# Nanobody variants against a bacterial YCII-related domain-containing protein

Target sequence: MKYLLLVYHNEEAFAKMSEAVRSDMLAESIRLCHELHATGQYVHASPLQPTSTATCVHVRHGTRSITDGPFIETREQLAGYFLIDARDLDDAIAVAGRIPGARIGTVEIRPVRTVPALPNE

Starting nanobody, numbered sequentially along the chain: EVQLLESGGGLVQPGGSLRLSCAASGRSIIIYDLAWFRQAPGKERELVSEIGPLFSIKYADSVKGRFTISRDNSKNTLYLQMNSLKPEDTAVYYCNARLFFGGSRYEYWGQGTLVTVSS

The two are predicted to dock like this:
Amino acid sequence: MKYLLLVYHNEEAFAKMSEAVRSDMLAESIRLCHELHATGQYVHASPLQPTSTATCVHVRHGTRSITDGPFIETREQLAGYFLIDARDLDDAIAVAGRIPGARIGTVEIRPVRTVPALPNE
Amino acid sequence: EVQLLESGGGLVQPGGSLRLSCAASGRSIIIYDLAWFRQAPGKERELVSEIGPLFSIKYADSVKGRFTISRDNSKNTLYLQMNSLKPEDTAVYYCNARLFFGGSRYEYWGQGTLVTVSS
Repeated sequence: MKYLLLVYHNEEAFAKMSEAVRSDMLAESIRLCHELHATGQYVHASPLQPTSTATCVHVRHGTRSITDGPFIETREQLAGYFLIDARDLDDAIAVAGRIPGARIGTVEIRPVRTVPALPNE
Repeated sequence: EVQLLESGGGLVQPGGSLRLSCAASGRSIIIYDLAWFRQAPGKERELVSEIGPLFSIKYADSVKGRFTISRDNSKNTLYLQMNSLKPEDTAVYYCNARLFFGGSRYEYWGQGTLVTVSS
């Protein structure tokens, strides 16, 4: 079953970490991706650019509105994701606990809905 | 700092095989995009193959099906398996590591290893 693991952390706090610590966390995340791939659980993963690069689109009554930045202010910001194929929620929780971001923020686990009519890659 | 050292070049007959290695030191290469470039005398340096930190691989059209790039992160080493070599493959082959991280661009080159394909 596919799960989306949404990685959140405080952007300001993360930016204050040393480049060495941030690069070590990235290396740890890449190692996890390779381990997941070896067990057939890896689908995709990526860090995201900062919220300062975000663009929001809102359409009401046929009127499009575009704003810069994230649509809400939060204590922790979405920083990346993992899409995995896990046996069950307990397996997904075990994977989430291995994500470096779980130590400095939060990993939200969301089961992915199966929609048969969606295009295949 | 990442330091890159190529090895495995030499003289080989057309149709032969060679395996190039690039040993990295100073830092782990696990987060880097790694590549092989080559430069024949009087020509510009050209991309041969590139392998990302995850599962992306690219080949120049001239080497597809003959060359295989791989990386071993535990040995901090990049490889190029070269099969069905042609005289046109004669060049100095360079190892390259690139990273765009934290708004900064990092790029490192080896000194190169000579591959000569001739009768």

All structures and binding effects described here were computed rather than measured, and experiments might show otherwise.

## 1. F55I and F101Y

The variant carrying F55I in CDR2 and F101Y in CDR3 underperformed the starting design in silico. Phe55 had rested against target His34, His37 and Tyr42, whereas the smaller isoleucine only grazed His34. Tyr101 kept target Leu26 but exchanged Glu19, Arg22 and Ser23 for Phe14 and Pro47. The starting sequence remained the working design.

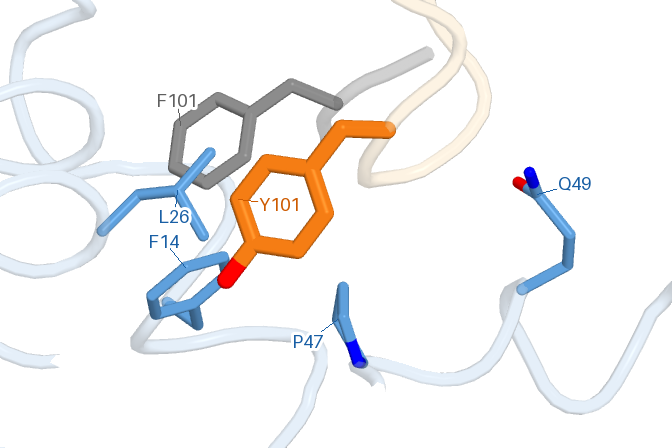
F101Y near target Phe14, Leu26 and Pro47, with the old binder overlaid on the new pose (old side chain gray, new orange, target blue). Here and below, any dashes link polar atoms that lie close in one sampled model; only those that persist from model to model count as bonds in the text.

## 2. L54F and Y106V

L54F in CDR2 and Y106V in CDR3 were predicted to destabilize the complex severely. Leu54 had lain against target Ile30 and Cys33, and Tyr106 had hydrogen-bonded to target Glu19. Phenylalanine may have been too bulky, and valine offers no hydroxyl, but the variant could not be placed reliably.

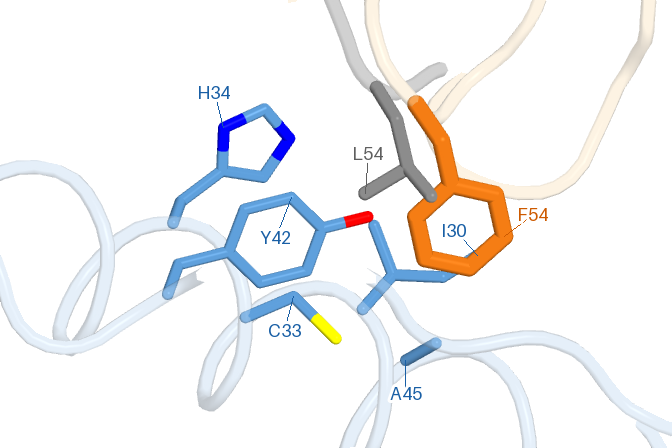
L54F beside target Ile30, Cys33 and Tyr42.

## 3. I30G and I31L

Two CDR1 edits, I30G and I31L, came out far behind in the prediction. Together, the binder's isoleucines had covered target Leu26, Ala27, Ile30 and Arg31 on one helix. Removing one side chain and reshaping the other probably eroded this hydrophobic patch, although the resulting pose was uncertain.

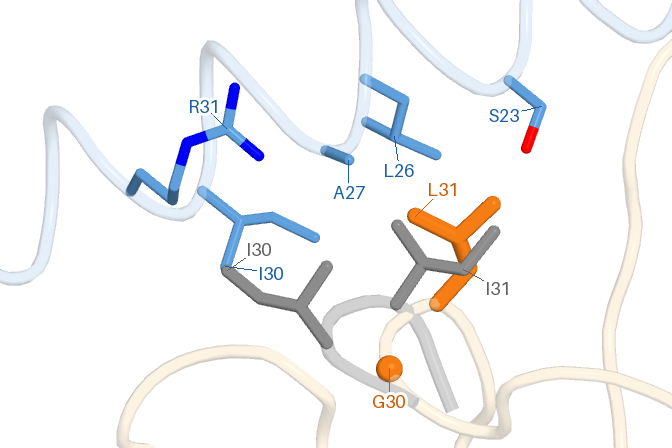
I30G and I31L near target Leu26, Ala27, Ile30 and Arg31.

## 4. I31F and F101M

With I31F and F101M, the nanobody was much less likely to bind, by the model. No dependable pose emerged. A ring at 31 may have crowded the target helix, while flexible methionine lacked the flat face that Phe101 had presented to target Arg22 and Leu26.

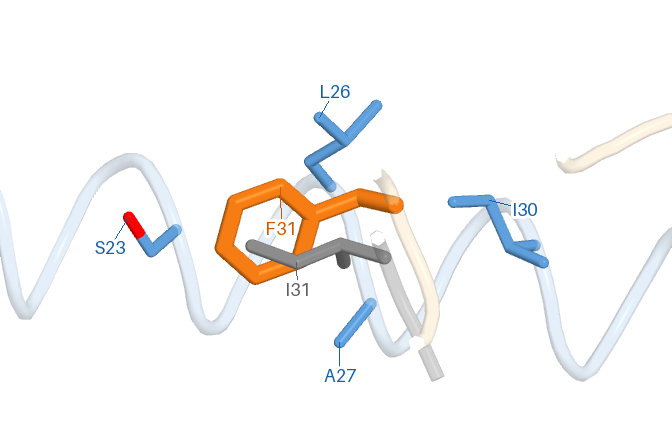
I31F near target Leu26, Ala27 and Ile30.

## 5. G103P and Y106S

The CDR3 edits G103P and Y106S were predicted to stabilize the complex. Gly103 had lacked a steady partner, but proline met target Ala15 and Arg22 and may have stiffened the loop. Binder Phe101 gained target Phe14 and Pro47, while Ser23 passed from Phe101 to binder Ile31. Ser106 gave up the hydrogen bond to target Glu19, which was evidently dispensable here. This variant became the working design.

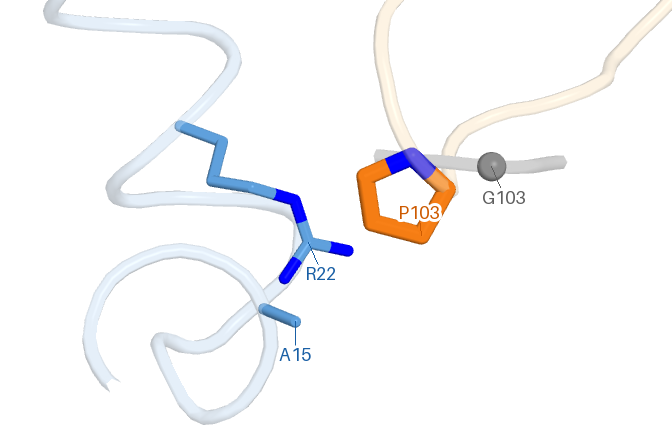
G103P beside target Ala15 and Arg22, with the old binder overlaid on the new pose.

## 6. I31F and F101L

Combining I31F with F101L left the variant far behind in the prediction, without a trustworthy pose. Phe101 had bridged target Phe14, Arg22, Leu26 and Pro47, a span leucine might not cover. Because I31F again accompanied an edit at 101, the two effects could not be separated.

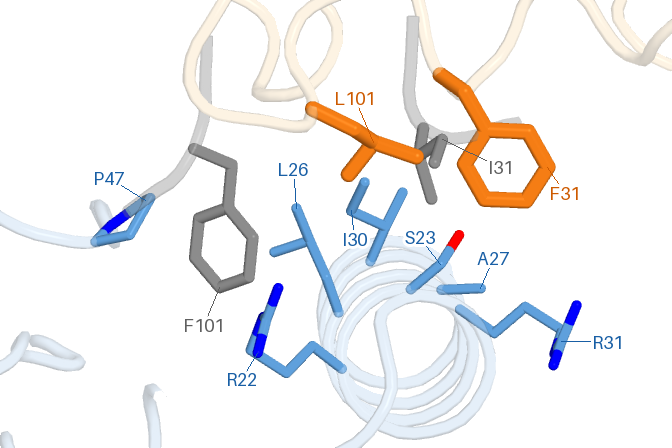
I31F and F101L near target Arg22, Leu26, Ala27 and Pro47.

## 7. F55V and L99V

F55V, together with L99V in CDR3, underperformed badly in silico. Leu99 had only brushed target Leu26, so losing the Phe55 ring from target His34, His37 and Tyr42 seemed the likelier cause. The pose was too uncertain to confirm this.

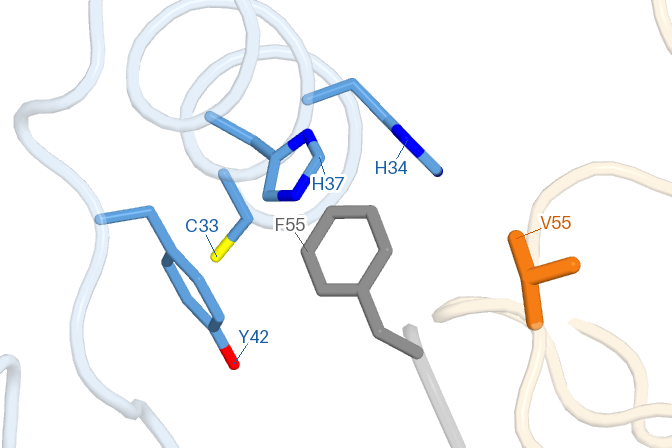
F55V near target His34, His37 and Tyr42.

## 8. R27H and I31L

The CDR1 pair R27H and I31L was predicted to destabilize the complex. His27 lost arginine's marginal contact with target Ser23, and Leu31 no longer reached target Ile30. Binder Phe100 gained target Leu26, but Phe101 lost Phe14, Arg22 and Pro47, suggesting that changes in CDR1 could unsettle CDR3.

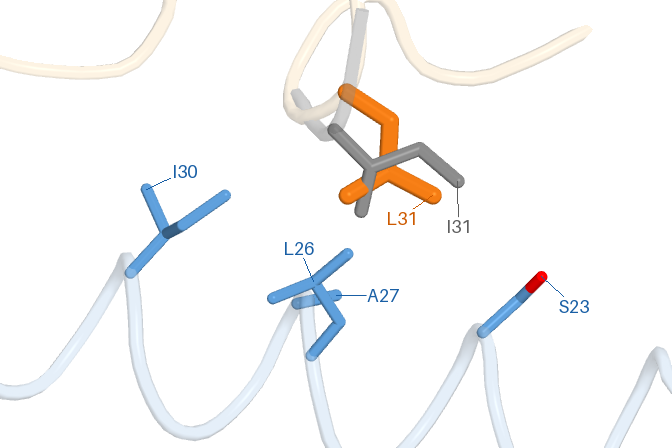
I31L beside target Ser23, Leu26, Ala27 and Ile30.

## 9. F55I and R105Y

By the model, F55I with R105Y in CDR3 made binding less likely. Neither new residue held a steady contact. Arg105 had merely skimmed target Gln49, so the larger loss was probably the aromatic packing against target His34, His37 and Tyr42.

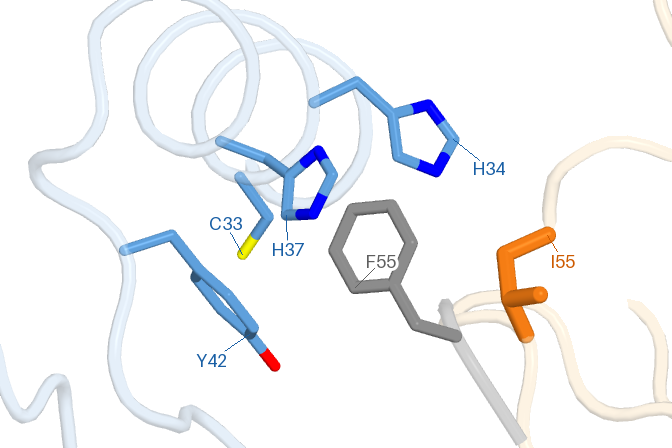
F55I near target His34, His37 and Tyr42.

## 10. R27K and I31M

R27K and I31M came out far behind in the prediction. Lys27 found no lasting partner, and Met31 retained only target Ala27 of isoleucine's four neighbours. The nanobody shifted, and binder Phe101 lost target Phe14 and Arg22. New contacts, including a hydrogen bond from binder Asn73 to target His34, apparently did not compensate.

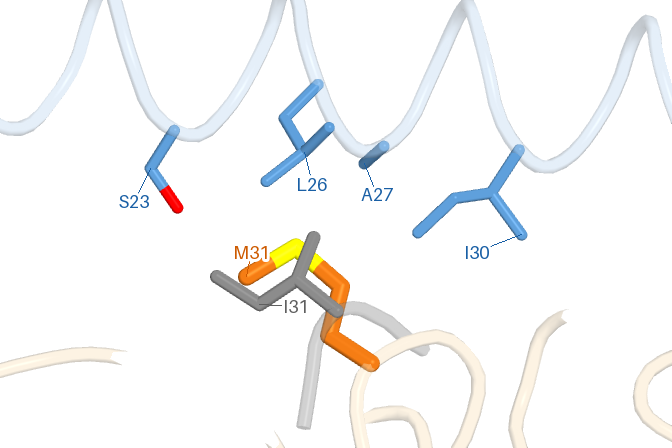
I31M near target Ser23, Leu26, Ala27 and Ile30.

## 11. F100D and S104D

The variant with F100D and S104D, both in CDR3, outperformed the working design in silico. Ser104 had hydrogen-bonded to target Glu19; aspartate instead formed a salt bridge with target Arg22, despite lying near Glu19's like charge. Binder Arg27 now paired with Glu19, perhaps offsetting that repulsion, and Pro103 gained target Phe14 while Ile31 lost Ser23. Asp100 lightly contacted target Gln49, where phenylalanine had lacked a steady partner. Both edits were carried forward.

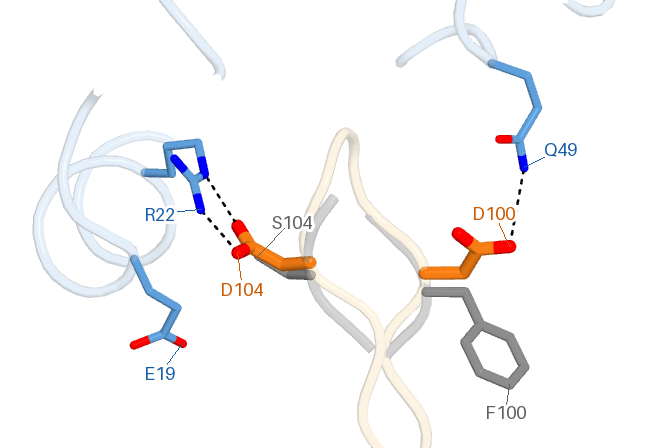
S104D and F100D near target Glu19, Arg22 and Gln49.

## 12. L54R and L99H

L54R and L99H made binding far less likely, by the model, and left the pose unresolved. Both replaced leucine with a polar residue. Arginine's charge probably suited the nonpolar surface of target Ile30 and Cys33 poorly, though histidine near target Leu26 may also have contributed.

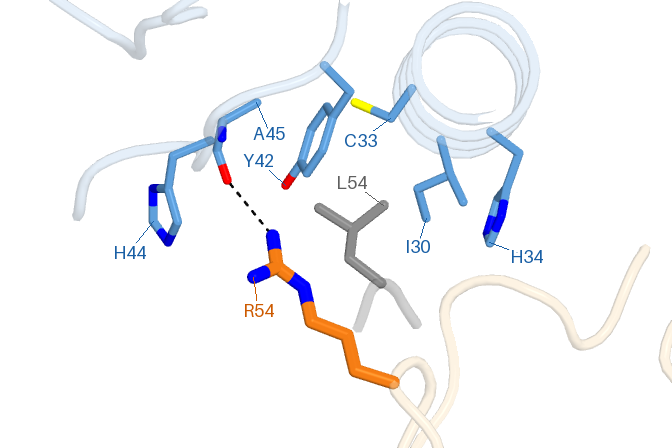
L54R near target Ile30, Cys33 and Tyr42.

## 13. I31L and F55L

Pairing I31L with F55L underperformed in silico. Leu55 kept all three of phenylalanine's partners, but Leu31 lost target Leu26 and the nanobody moved. Although binder Leu54 and Asn73 gained hydrogen bonds, the Arg27 salt bridge to target Glu19 and the Phe101 contact with target Phe14 disappeared, which may explain the decline.

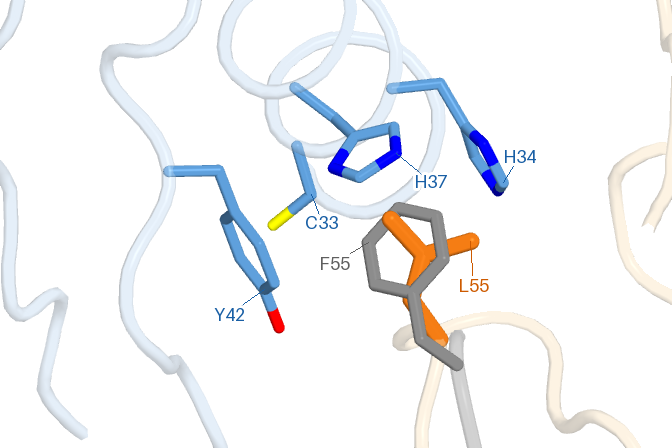
F55L beside target His34, His37 and Tyr42.

## 14. I31M and L54V

Strong destabilization of the complex was predicted for I31M with L54V. Val54 kept target Ile30 and Cys33 and added Tyr42. Met31, however, lost target Ala27 and Ile30 while gaining Ser23, and binder Phe101 lost target Arg22. Unbranched methionine appeared to fit the helix less well than isoleucine.

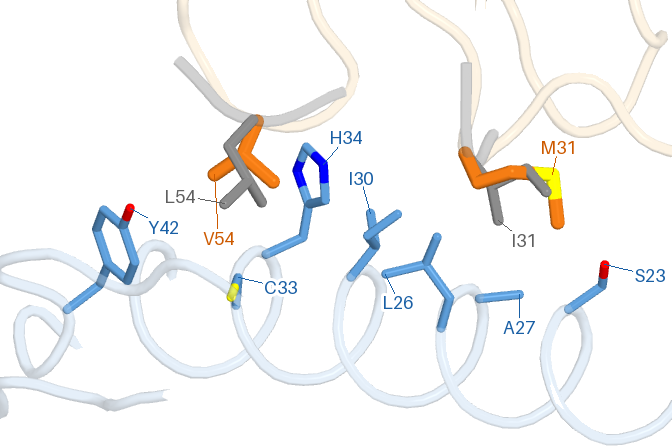
L54V and I31M near target Leu26, Ile30, Cys33 and Tyr42.

## 15. P53V and L54I

The CDR2 edits P53V and L54I came out behind in the prediction. Val53 preserved proline's contact with target Ile30 and its backbone hydrogen bond to target His34. Ile54 kept target Cys33 but traded Ile30 for Tyr42. Leucine's shape or proline's rigidity may have mattered, but these modest changes did not settle the cause.

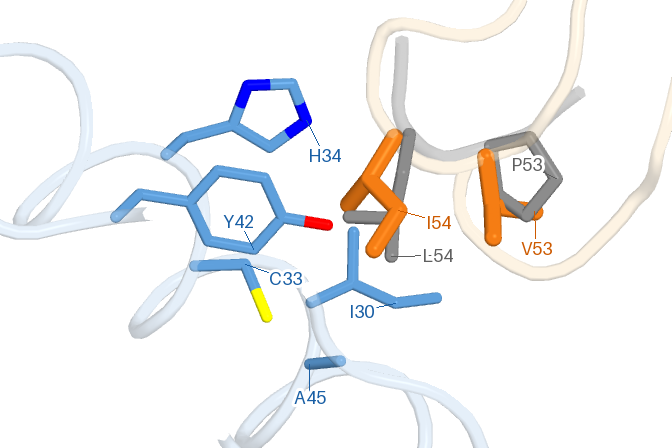
L54I and P53V near target Ile30, Cys33, His34 and Tyr42.

## 16. L54K and D104K

L54K and D104K underperformed severely in silico, yielding no credible pose. One put a charge at the site facing target Ile30 and Cys33. The other reversed the charge that had paired with target Arg22, presumably introducing repulsion despite the nearby Glu19.

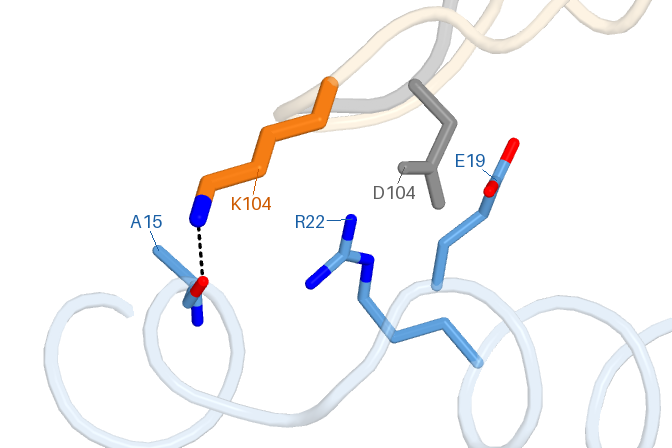
D104K near target Ala15, Glu19 and Arg22.

## 17. I31P and P103G

With I31P and P103G, the variant fell far behind in the prediction. Pro31 kept target Leu26 and Ala27 but not Ile30. Gly103 gave up proline's contacts with target Phe14, Ala15 and Arg22 and probably loosened the loop, consistent with the gain in variant 5.

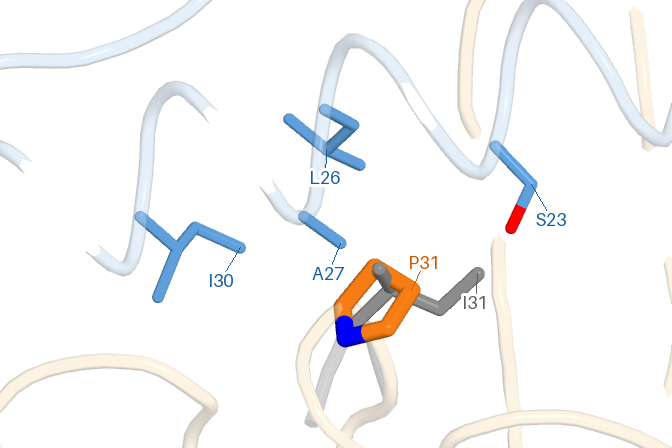
I31P beside target Leu26, Ala27 and Ile30.

## 18. G102Y and S106N

The CDR3 edits G102Y and S106N were predicted to stabilize the complex. Where glycine had held no steady contact, Tyr102 reached target Glu11 and Pro50, extending the interface. Asn106 just reached target Glu19, and binder Ile31 regained target Ser23. The added ring was the likelier contributor, though it was not tested alone. Both edits were kept.

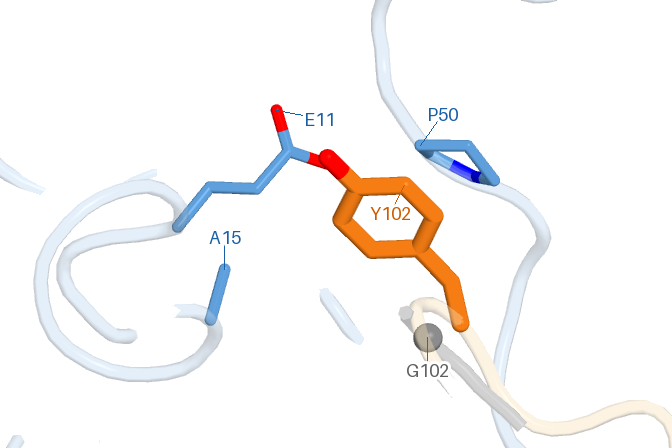
G102Y near target Glu11, Ala15 and Pro50.

## The final design and the target's preferences

Variant 18 was the best overall, with a confidently modelled interface, and came out far ahead of the starting design in the prediction. It carried F100D, G102Y, G103P, S104D and Y106N, all in CDR3.

Final sequence: EVQLLESGGGLVQPGGSLRLSCAASGRSIIIYDLAWFRQAPGKERELVSEIGPLFSIKYADSVKGRFTISRDNSKNTLYLQMNSLKPEDTAVYYCNARLDFYPDRNEYWGQGTLVTVSS

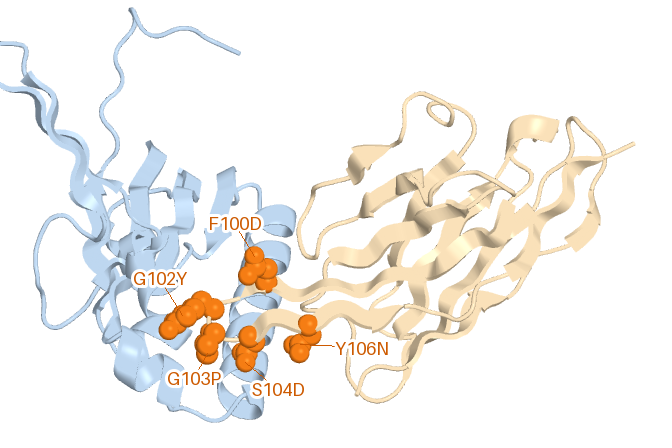
The final complex, with the target pale blue, the binder pale orange and side chains that differ from the start as orange spheres.

Because edits came in pairs, individual preferences remained inferences. Along the target helix from Ser23 to His34, the predictions favored hydrophobic side chains of specific shape: binder Ile30, Ile31, Pro53 and Leu54. They also favored aromatic Phe55 against target His34, His37 and Tyr42.

In CDR3, they favored Phe101 across target Phe14, Arg22, Leu26 and Pro47, a tyrosine ring at 102 against target Glu11 and Pro50, and rigid Pro103 beside target Ala15 and Arg22. Complementary polar groups completed the interface, with binder Asp104 pairing with target Arg22, binder Arg27 with target Glu19, and binder Asp100 hydrogen-bonding to target Gln49.

The predictions argued against replacing binder Ile31 or Leu54, even conservatively, against aliphatic residues at 55 or 101, against glycine at 30 or 103, and against positive charge at 54 or 104.